A minibinder against an amine oxidase domain-containing protein

The target was an amine oxidase domain-containing protein, and the sequence used may represent just one domain of it. The binding site spanned several beta strands and their neighbouring loops, a surface mixing aliphatic and aromatic side chains with polar groups able to form hydrogen bonds.

Target sequence: MWERIDYKGFEIWVLPILAYGPPTPDTPYHYNGYVCRPGADLRHAGQRTQFYELGNVFDTEAKALDAAYHAGRDLVDKLIEKG

Starting design, a 77-residue minibinder: ENYVILVEDKDLNPYAVYLSIDPDTGKVTVPPGPDIRIRVEATPKDDGSYDFIAYLSPADEPDKEEQIKVVGAKKLN

Folding the sequences together gives this model.
Amino acid sequence: MWERIDYKGFEIWVLPILAYGPPTPDTPYHYNGYVCRPGADLRHAGQRTQFYELGNVFDTEAKALDAAYHAGRDLVDKLIEKG
Amino acid sequence: ENYVILVEDKDLNPYAVYLSIDPDTGKVTVPPGPDIRIRVEATPKDDGSYDFIAYLSPADEPDKEEQIKVVGAKKLN
Repeated sequence: MWERIDYKGFEIWVLPILAYGPPTPDTPYHYNGYVCRPGADLRHAGQRTQFYELGNVFDTEAKALDAAYHAGRDLVDKLIEKG
Repeated sequence: ENYVILVEDKDLNPYAVYLSIDPDTGKVTVPPGPDIRIRVEATPKDDGSYDFIAYLSPADEPDKEEQIKVVGAKKLN
């Protein structure tokens, strides 16, 4: 289930991802996320900036979500600094 | 050679897909999913990396494949 927070006038949408395949107790999590302005249509690629993590894995959904929120806030900070 | 790739279907559902590539044959192996089937093709590049193309179908309708977006890939140790 997608989760959302608001941060510095942006929306941060995050989704934990259980690795594809037969699920096991040891199956790792990753995350995917988008940063957008309020009211954006996430199906439109020009209205969102995607972020994700493949190099690190998480053993619980909660850990993946926490990491995703941190990454999303860092992305917003970088977008504000550039522009 | 082992990789994880991030793919996205037309509804923005993400999948993290672990795969292996046999260095002798180039064969790509992807573990089966229970409800959907993800099939991956890997094309070697001159720099030793791969281009990936991913397909999704219902597990019981493999002839109904649609190409899906490969968002990113990471080589595993």

All structures and outcomes here were computed rather than measured, with each effect judged by comparing predicted interfaces.

In the starting design, the binder's first strand laid Val4 and Leu6 against target Leu54, while its Glu8 hydrogen-bonded to target Tyr34 and Gln50. The second strand ran past target Ile17 and His30, and several binder residues gathered around Tyr20 in a target loop. The sixth strand met target Tyr52, Leu54 and Gly55. A script chose the swaps, and each variant was built on the running best and compared with it.

The first variant combined L6Q and E8F, and predicted affinity fell. In the first strand, Leu6 had rested against target Tyr52 and Leu54; glutamine kept Leu54, reached Ile17 and hydrogen-bonded to Asn32, but left Tyr52. Phe8 touched target Asn32 at the expense of glutamate's hydrogen bonds to Tyr34 and Gln50, which a phenyl ring cannot make. Binder Val71 also lost its packing against target Tyr52. Either swap could have caused the decline.

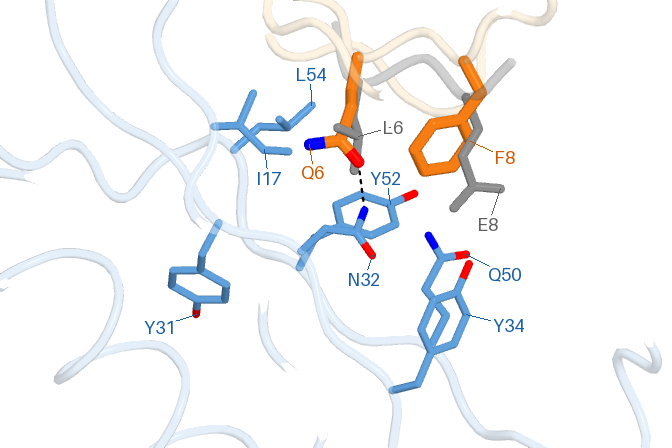
L6Q and E8F near target Asn32, Tyr34, Gln50, Tyr52 and Leu54, with old side chains in gray, new ones in orange and target residues in blue. These views use one predicted model apiece and draw its polar contacts as dashes; the text counts only contacts that most of the models share.

Together, A16V and I38W were predicted to improve binding. In the second strand, Val16 kept alanine's backbone hydrogen bond with target Tyr20 and its contact with His30, while adding Ile17 and Ala19. Trp38, in the fourth strand, still lay against target Tyr20 but lacked isoleucine's backbone hydrogen bond to it. Binder Tyr18 gained a backbone bond with that same tyrosine. Valine's two extra methyl groups plausibly filled spare hydrophobic space, though neither swap was tested alone. Both entered the running best.

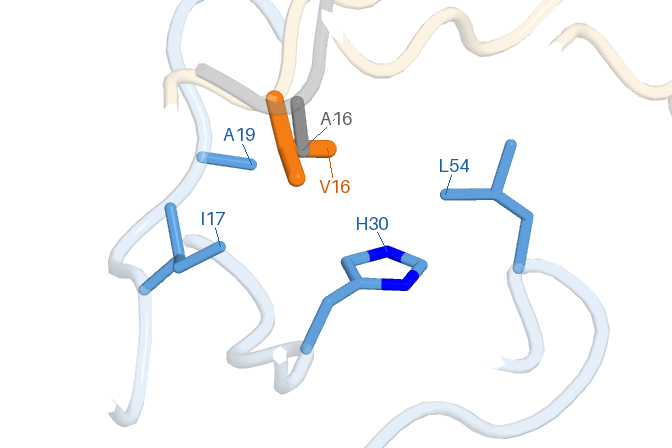
A16V beside target Ile17, Ala19, His30 and Leu54.

With V16L, P31S and W38I, predicted affinity fell. Leu16 retained target Ile17, His30 and the backbone bond with Tyr20, but lost Ala19. In a binder loop, Pro31 had leaned on target Gly21, whereas serine only grazed that region. Ile38 recovered its backbone bond to target Tyr20. Leucine may have fitted less neatly than valine, or serine may have loosened the loop.

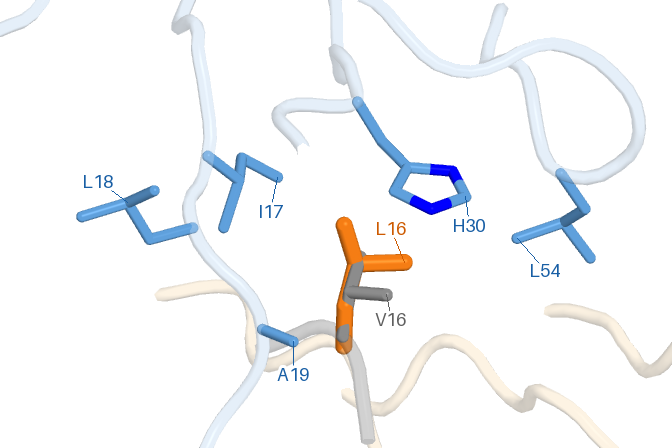
V16L among target Ile17, Ala19, His30 and Leu54.

The pair E8Q and V16F was predicted to impair binding. Gln8 preserved the hydrogen bonds to target Tyr34 and Gln50, but without a negative charge. Phe16 kept all of valine's partners and added target Tyr31, Asn32 and Leu54, while binder Leu6 lost its hold on Leu54. Broader contact thus brought no net gain. The ring may have crowded its neighbour, or glutamate's charge may have mattered.

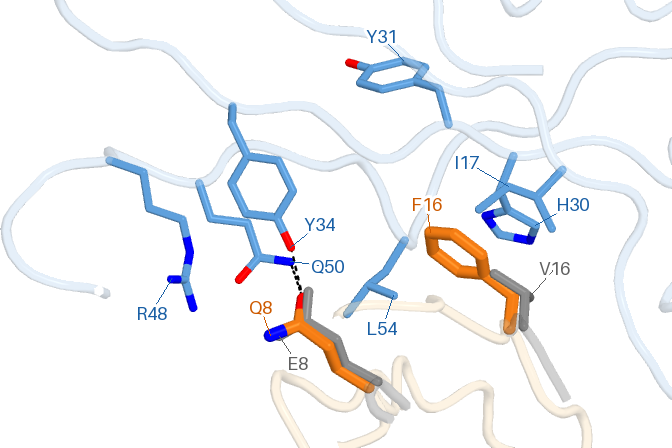
V16F and E8Q with target Ile17, His30, Tyr34, Arg48, Gln50 and Leu54.

V16D and G72S came next, and predicted affinity fell sharply. The variant could not be placed reliably on the target, so its contacts were unknown. Val16 had nestled against target Ile17, Ala19 and His30, while Gly72 in the sixth strand had only skimmed Tyr52 and Leu54. The cost of burying a charged aspartate in largely nonpolar surroundings is a likely explanation, although serine may have contributed.

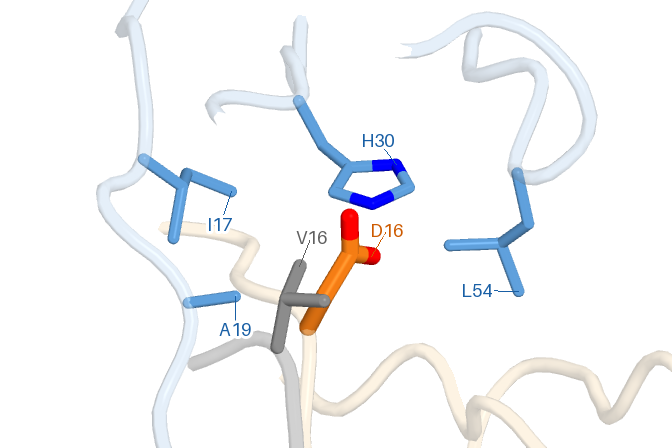
V16D laid onto the earlier design's pose, near target Ile17, Ala19, His30 and Leu54.

A variant carrying L12M, Y18M and W38E was predicted to impair binding severely, and it had no dependable bound arrangement. Leu12 had touched target Tyr34, Leu42 and Arg48. Tyr18 had lain along target Ala19, Gly21, Pro22 and Pro28 and hydrogen-bonded to His30, while Trp38 had met Tyr20. Removing two aromatic side chains and introducing a charge probably undermined the grip on this target loop.

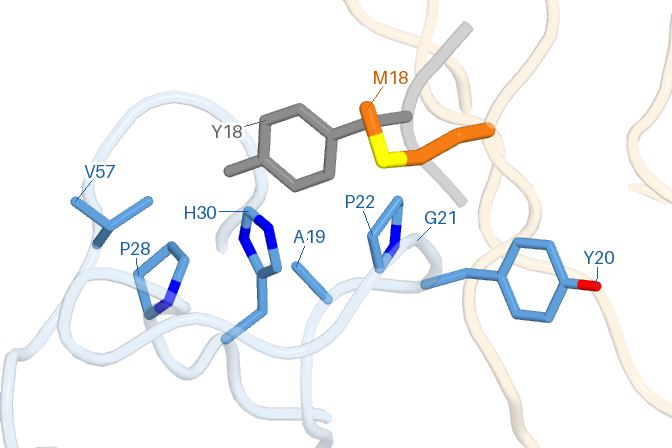
Y18M near target Ala19, Tyr20, Pro22, Pro28 and His30.

After V4G and Y18I, predicted affinity fell steeply, and the binder's position was too uncertain to read contacts from. Glycine removed the side chain that had covered target Leu54, and it generally destabilizes beta strands. Isoleucine lacked the ring and hydroxyl that Tyr18 had presented near target Pro28 and His30. Both losses were plausible causes.

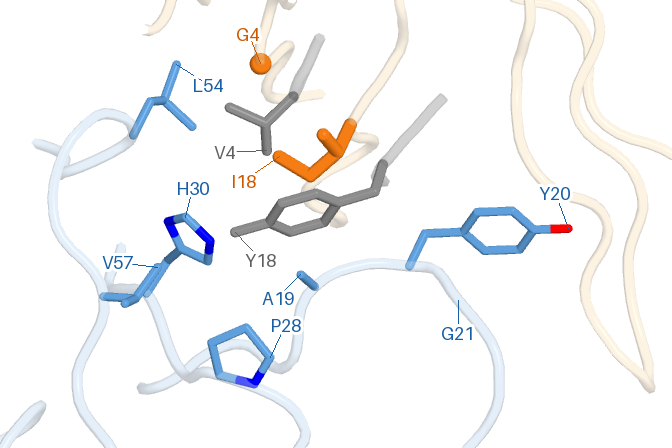
Y18I and V4G with target Ala19, Tyr20, Pro28, His30 and Leu54.

The single swap E1D left predicted affinity about the same. Neither acidic residue made lasting contact with the target from the binder's N terminus, so shortening the side chain presumably disturbed little. The running best stayed as it was.

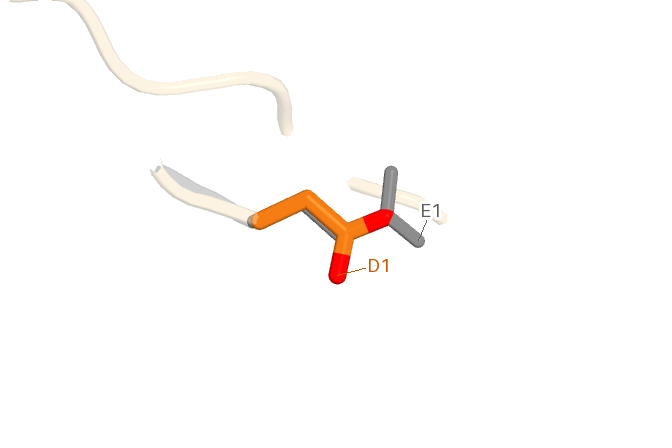
E1D, with no target residue close enough to be drawn.

G33M was predicted to impair binding. This loop glycine had only brushed target Tyr20, and methionine settled against both Tyr20 and Gly21. However, binder Val17 lost its own contact with target Tyr20. The new side chain may have displaced a more useful interaction, or the loop may have needed glycine's backbone freedom.

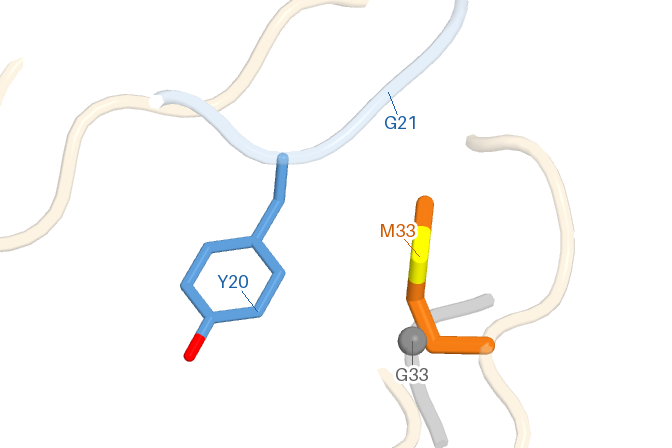
G33M next to target Tyr20 and Gly21.

When V4L was paired with P31H, predicted affinity fell. Each position kept its partner, Leu4 meeting target Leu54 and His31 meeting target Gly21. The losses appeared elsewhere, as binder Val17 came away from target Tyr20 and binder Tyr18 stopped packing against target His30. The larger residues may have shifted the second strand's fit.

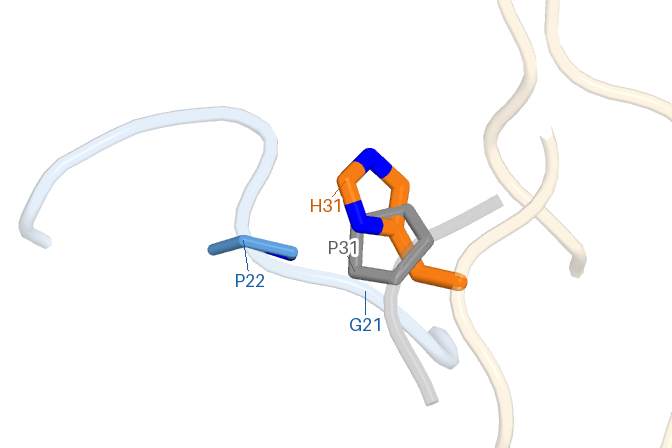
P31H beside target Gly21 and Pro22.

The combination of V4M, E8F and V71K was predicted to impair binding greatly, and no trustworthy complex emerged. Val4 had contacted target Leu54, Glu8 had hydrogen-bonded to target Tyr34 and Gln50, and Val71 had held target Tyr52 through packing and a backbone bond. Both variants containing E8F fared worse, which was consistent with a need for polar contacts there, but both also carried other swaps.

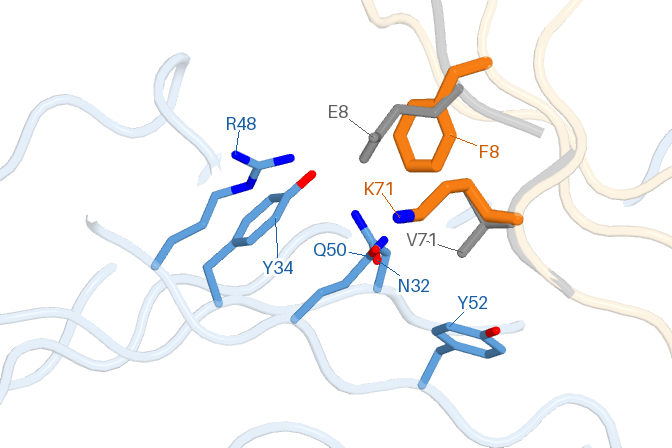
E8F and V71K near target Asn32, Tyr34, Arg48, Gln50 and Tyr52.

With V17F, Y18D and W38T, predicted affinity fell. Phe17 stayed against target Tyr20, as valine had. Asp18, however, reduced tyrosine's broad packing and hydrogen bonding to a faint touch on target Ala19, and Thr38 made no lasting contact where tryptophan had met Tyr20. A new backbone bond from binder Asp35 to target Tyr20 apparently could not make up for the surface left uncovered by the smaller side chains.

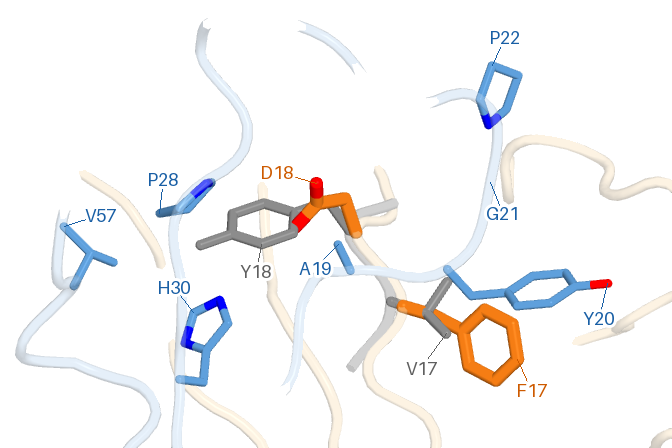
Y18D and V17F with target Ala19, Tyr20, Pro22, Pro28 and His30.

L6I alone was predicted to impair binding severely. Isoleucine still met target Tyr52 and Leu54, as leucine had, but contacts gave way elsewhere. Binder Glu8 lost its hydrogen bond to target Gln50, and binder Pro14 and Val17 parted from target Asn32 and Tyr20, respectively. Isoleucine branches closer to the backbone than leucine, which may have altered how the binder's sheet sat on the target. Matching size and hydrophobicity was not enough here.

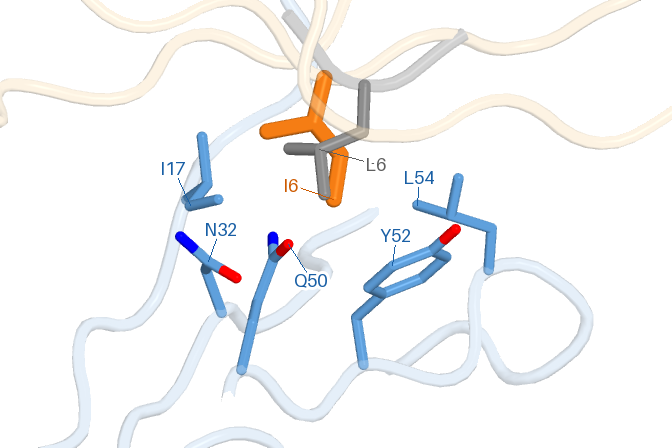
L6I among target Ile17, Asn32, Gln50, Tyr52 and Leu54.

E1D, S20T and W38I were made together, and predicted affinity rose. Binder positions 1 and 20 had no persistent target contact before or after. Ile38 kept the packing against target Tyr20 and restored a backbone bond to it, and binder Pro32 gained target Pro22. Some contacts went, including binder Val16's with target Ala19 and binder Tyr18's backbone bond with target Tyr20. Threonine, which favors beta structure, may have steadied the second strand, but W38I had also appeared in a poorer variant and the credit remained unresolved. All three swaps were carried forward.

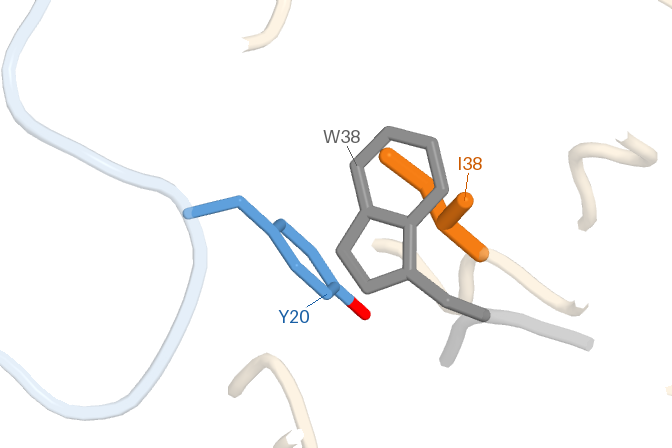
W38I beside target Tyr20.

P34Y was predicted to improve binding and joined the running best. Neither proline nor tyrosine at this binder loop position engaged the target consistently. Nearby, binder Pro31 gained contact with target Tyr20, while binder Ile36 lost its backbone bond to it. Replacing a rigid proline may have let the loop settle differently, but the contacts offered no clear explanation.

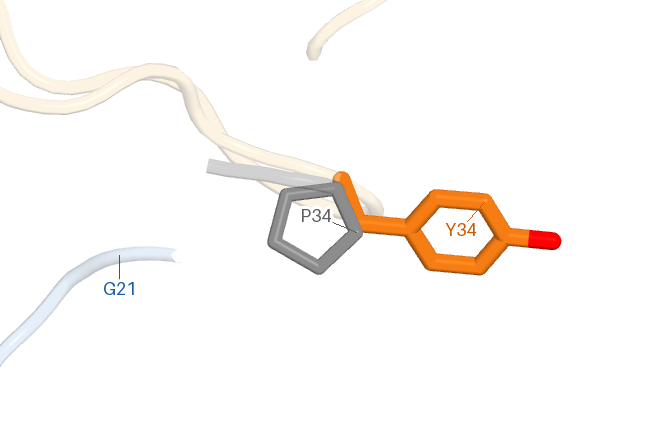
The binder's P34Y swap near target Gly21.

With L56I, predicted affinity was essentially unchanged. This position in the binder's fifth strand had no stable target contact with either side chain, which may explain why it tolerated the exchange that had been so costly at position 6. The swap was not kept.

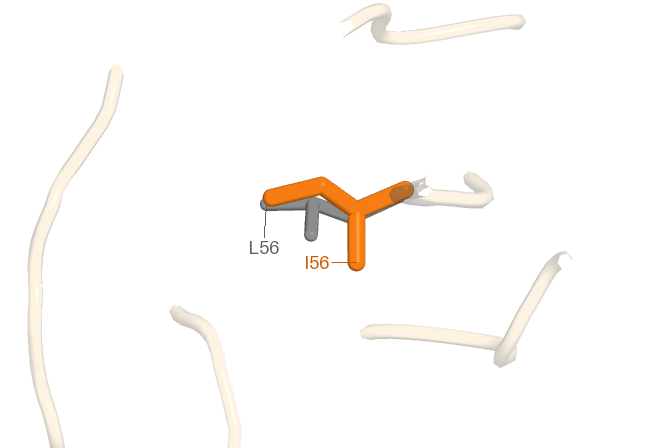
L56I, with no target residue near enough to be shown.

On introducing P31W, predicted affinity fell markedly. Proline had sat against target Tyr20, whereas the much larger tryptophan made only glancing contact with Ala19, Tyr20 and Gly21. Binder Val30 gained packing and Ile36 a backbone bond with target Tyr20, without offsetting the loss. Proline's compact, rigid ring probably shaped this loop, an inference that also fitted the serine and histidine variants.

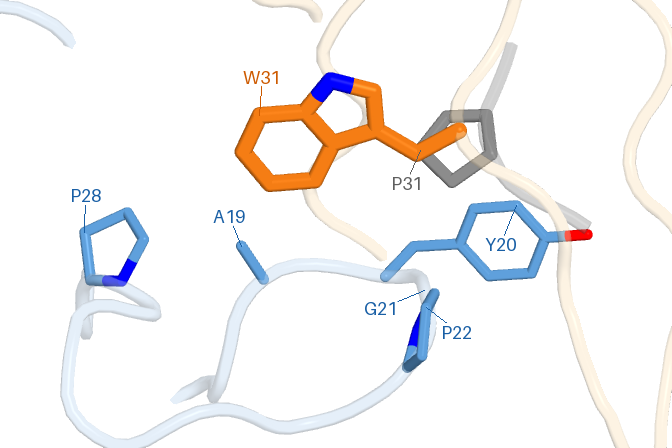
P31W near target Ala19, Tyr20, Gly21, Pro22 and Pro28.

P32V was predicted to make little difference to binding. Proline's contact with target Pro22 became a light touch along Tyr20, Gly21 and Pro22, while binder Ile36 regained its backbone bond to target Tyr20. These changes may have balanced out, and the running best retained Pro32.

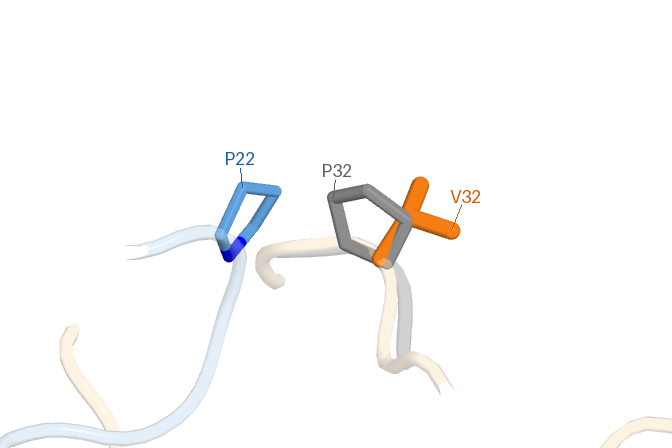
P32V beside target Pro22.

The best design overall was the one produced by the P34Y variant. It differed from the start by E1D, A16V, S20T and P34Y, position 38 having returned to isoleucine. Its predicted affinity was far above that of the starting design, and its interface was modelled with confidence.

Final sequence: DNYVILVEDKDLNPYVVYLTIDPDTGKVTVPPGYDIRIRVEATPKDDGSYDFIAYLSPADEPDKEEQIKVVGAKKLN

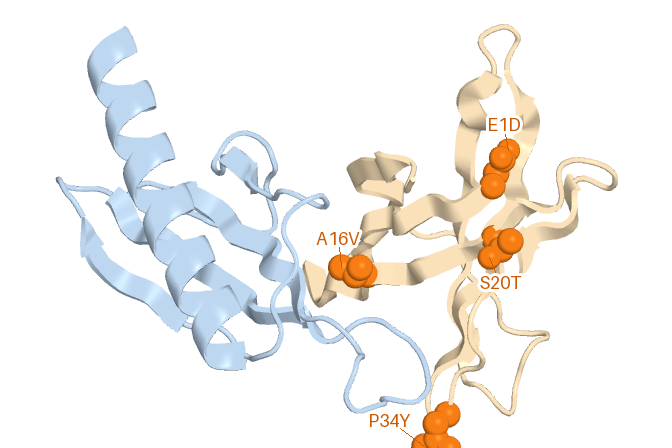
The whole final complex, with the target in pale blue, the binder in pale orange and side chains that differ from the start as orange spheres.

The predictions favored a binder that surrounded target Tyr20 with nonpolar side chains, here Val17, Pro31, Ile36 and Ile38, and secured it through backbone hydrogen bonds from positions 16, 33 and 38. They favored a modest hydrophobic residue, valine, at binder position 16 against target Ile17 and His30, and tyrosine at position 18 against target Ala19, Pro28 and His30. Binder Val4, Leu6 and Val71 covered the patch formed by target Tyr52 and Leu54, while Glu8 supplied a polar partner for target Tyr34 and Gln50.

The clearest things to avoid, each isolated by a single swap, were isoleucine at binder position 6, tryptophan at 31 and methionine at 33. Combined swaps argued less directly against bulk or charge at 16, phenylalanine at 8, small or charged polar residues at 38, and replacing Tyr18. Throughout, the predictions favored side chains that fitted their surroundings, and extra contacts at one position were no guarantee of a better design.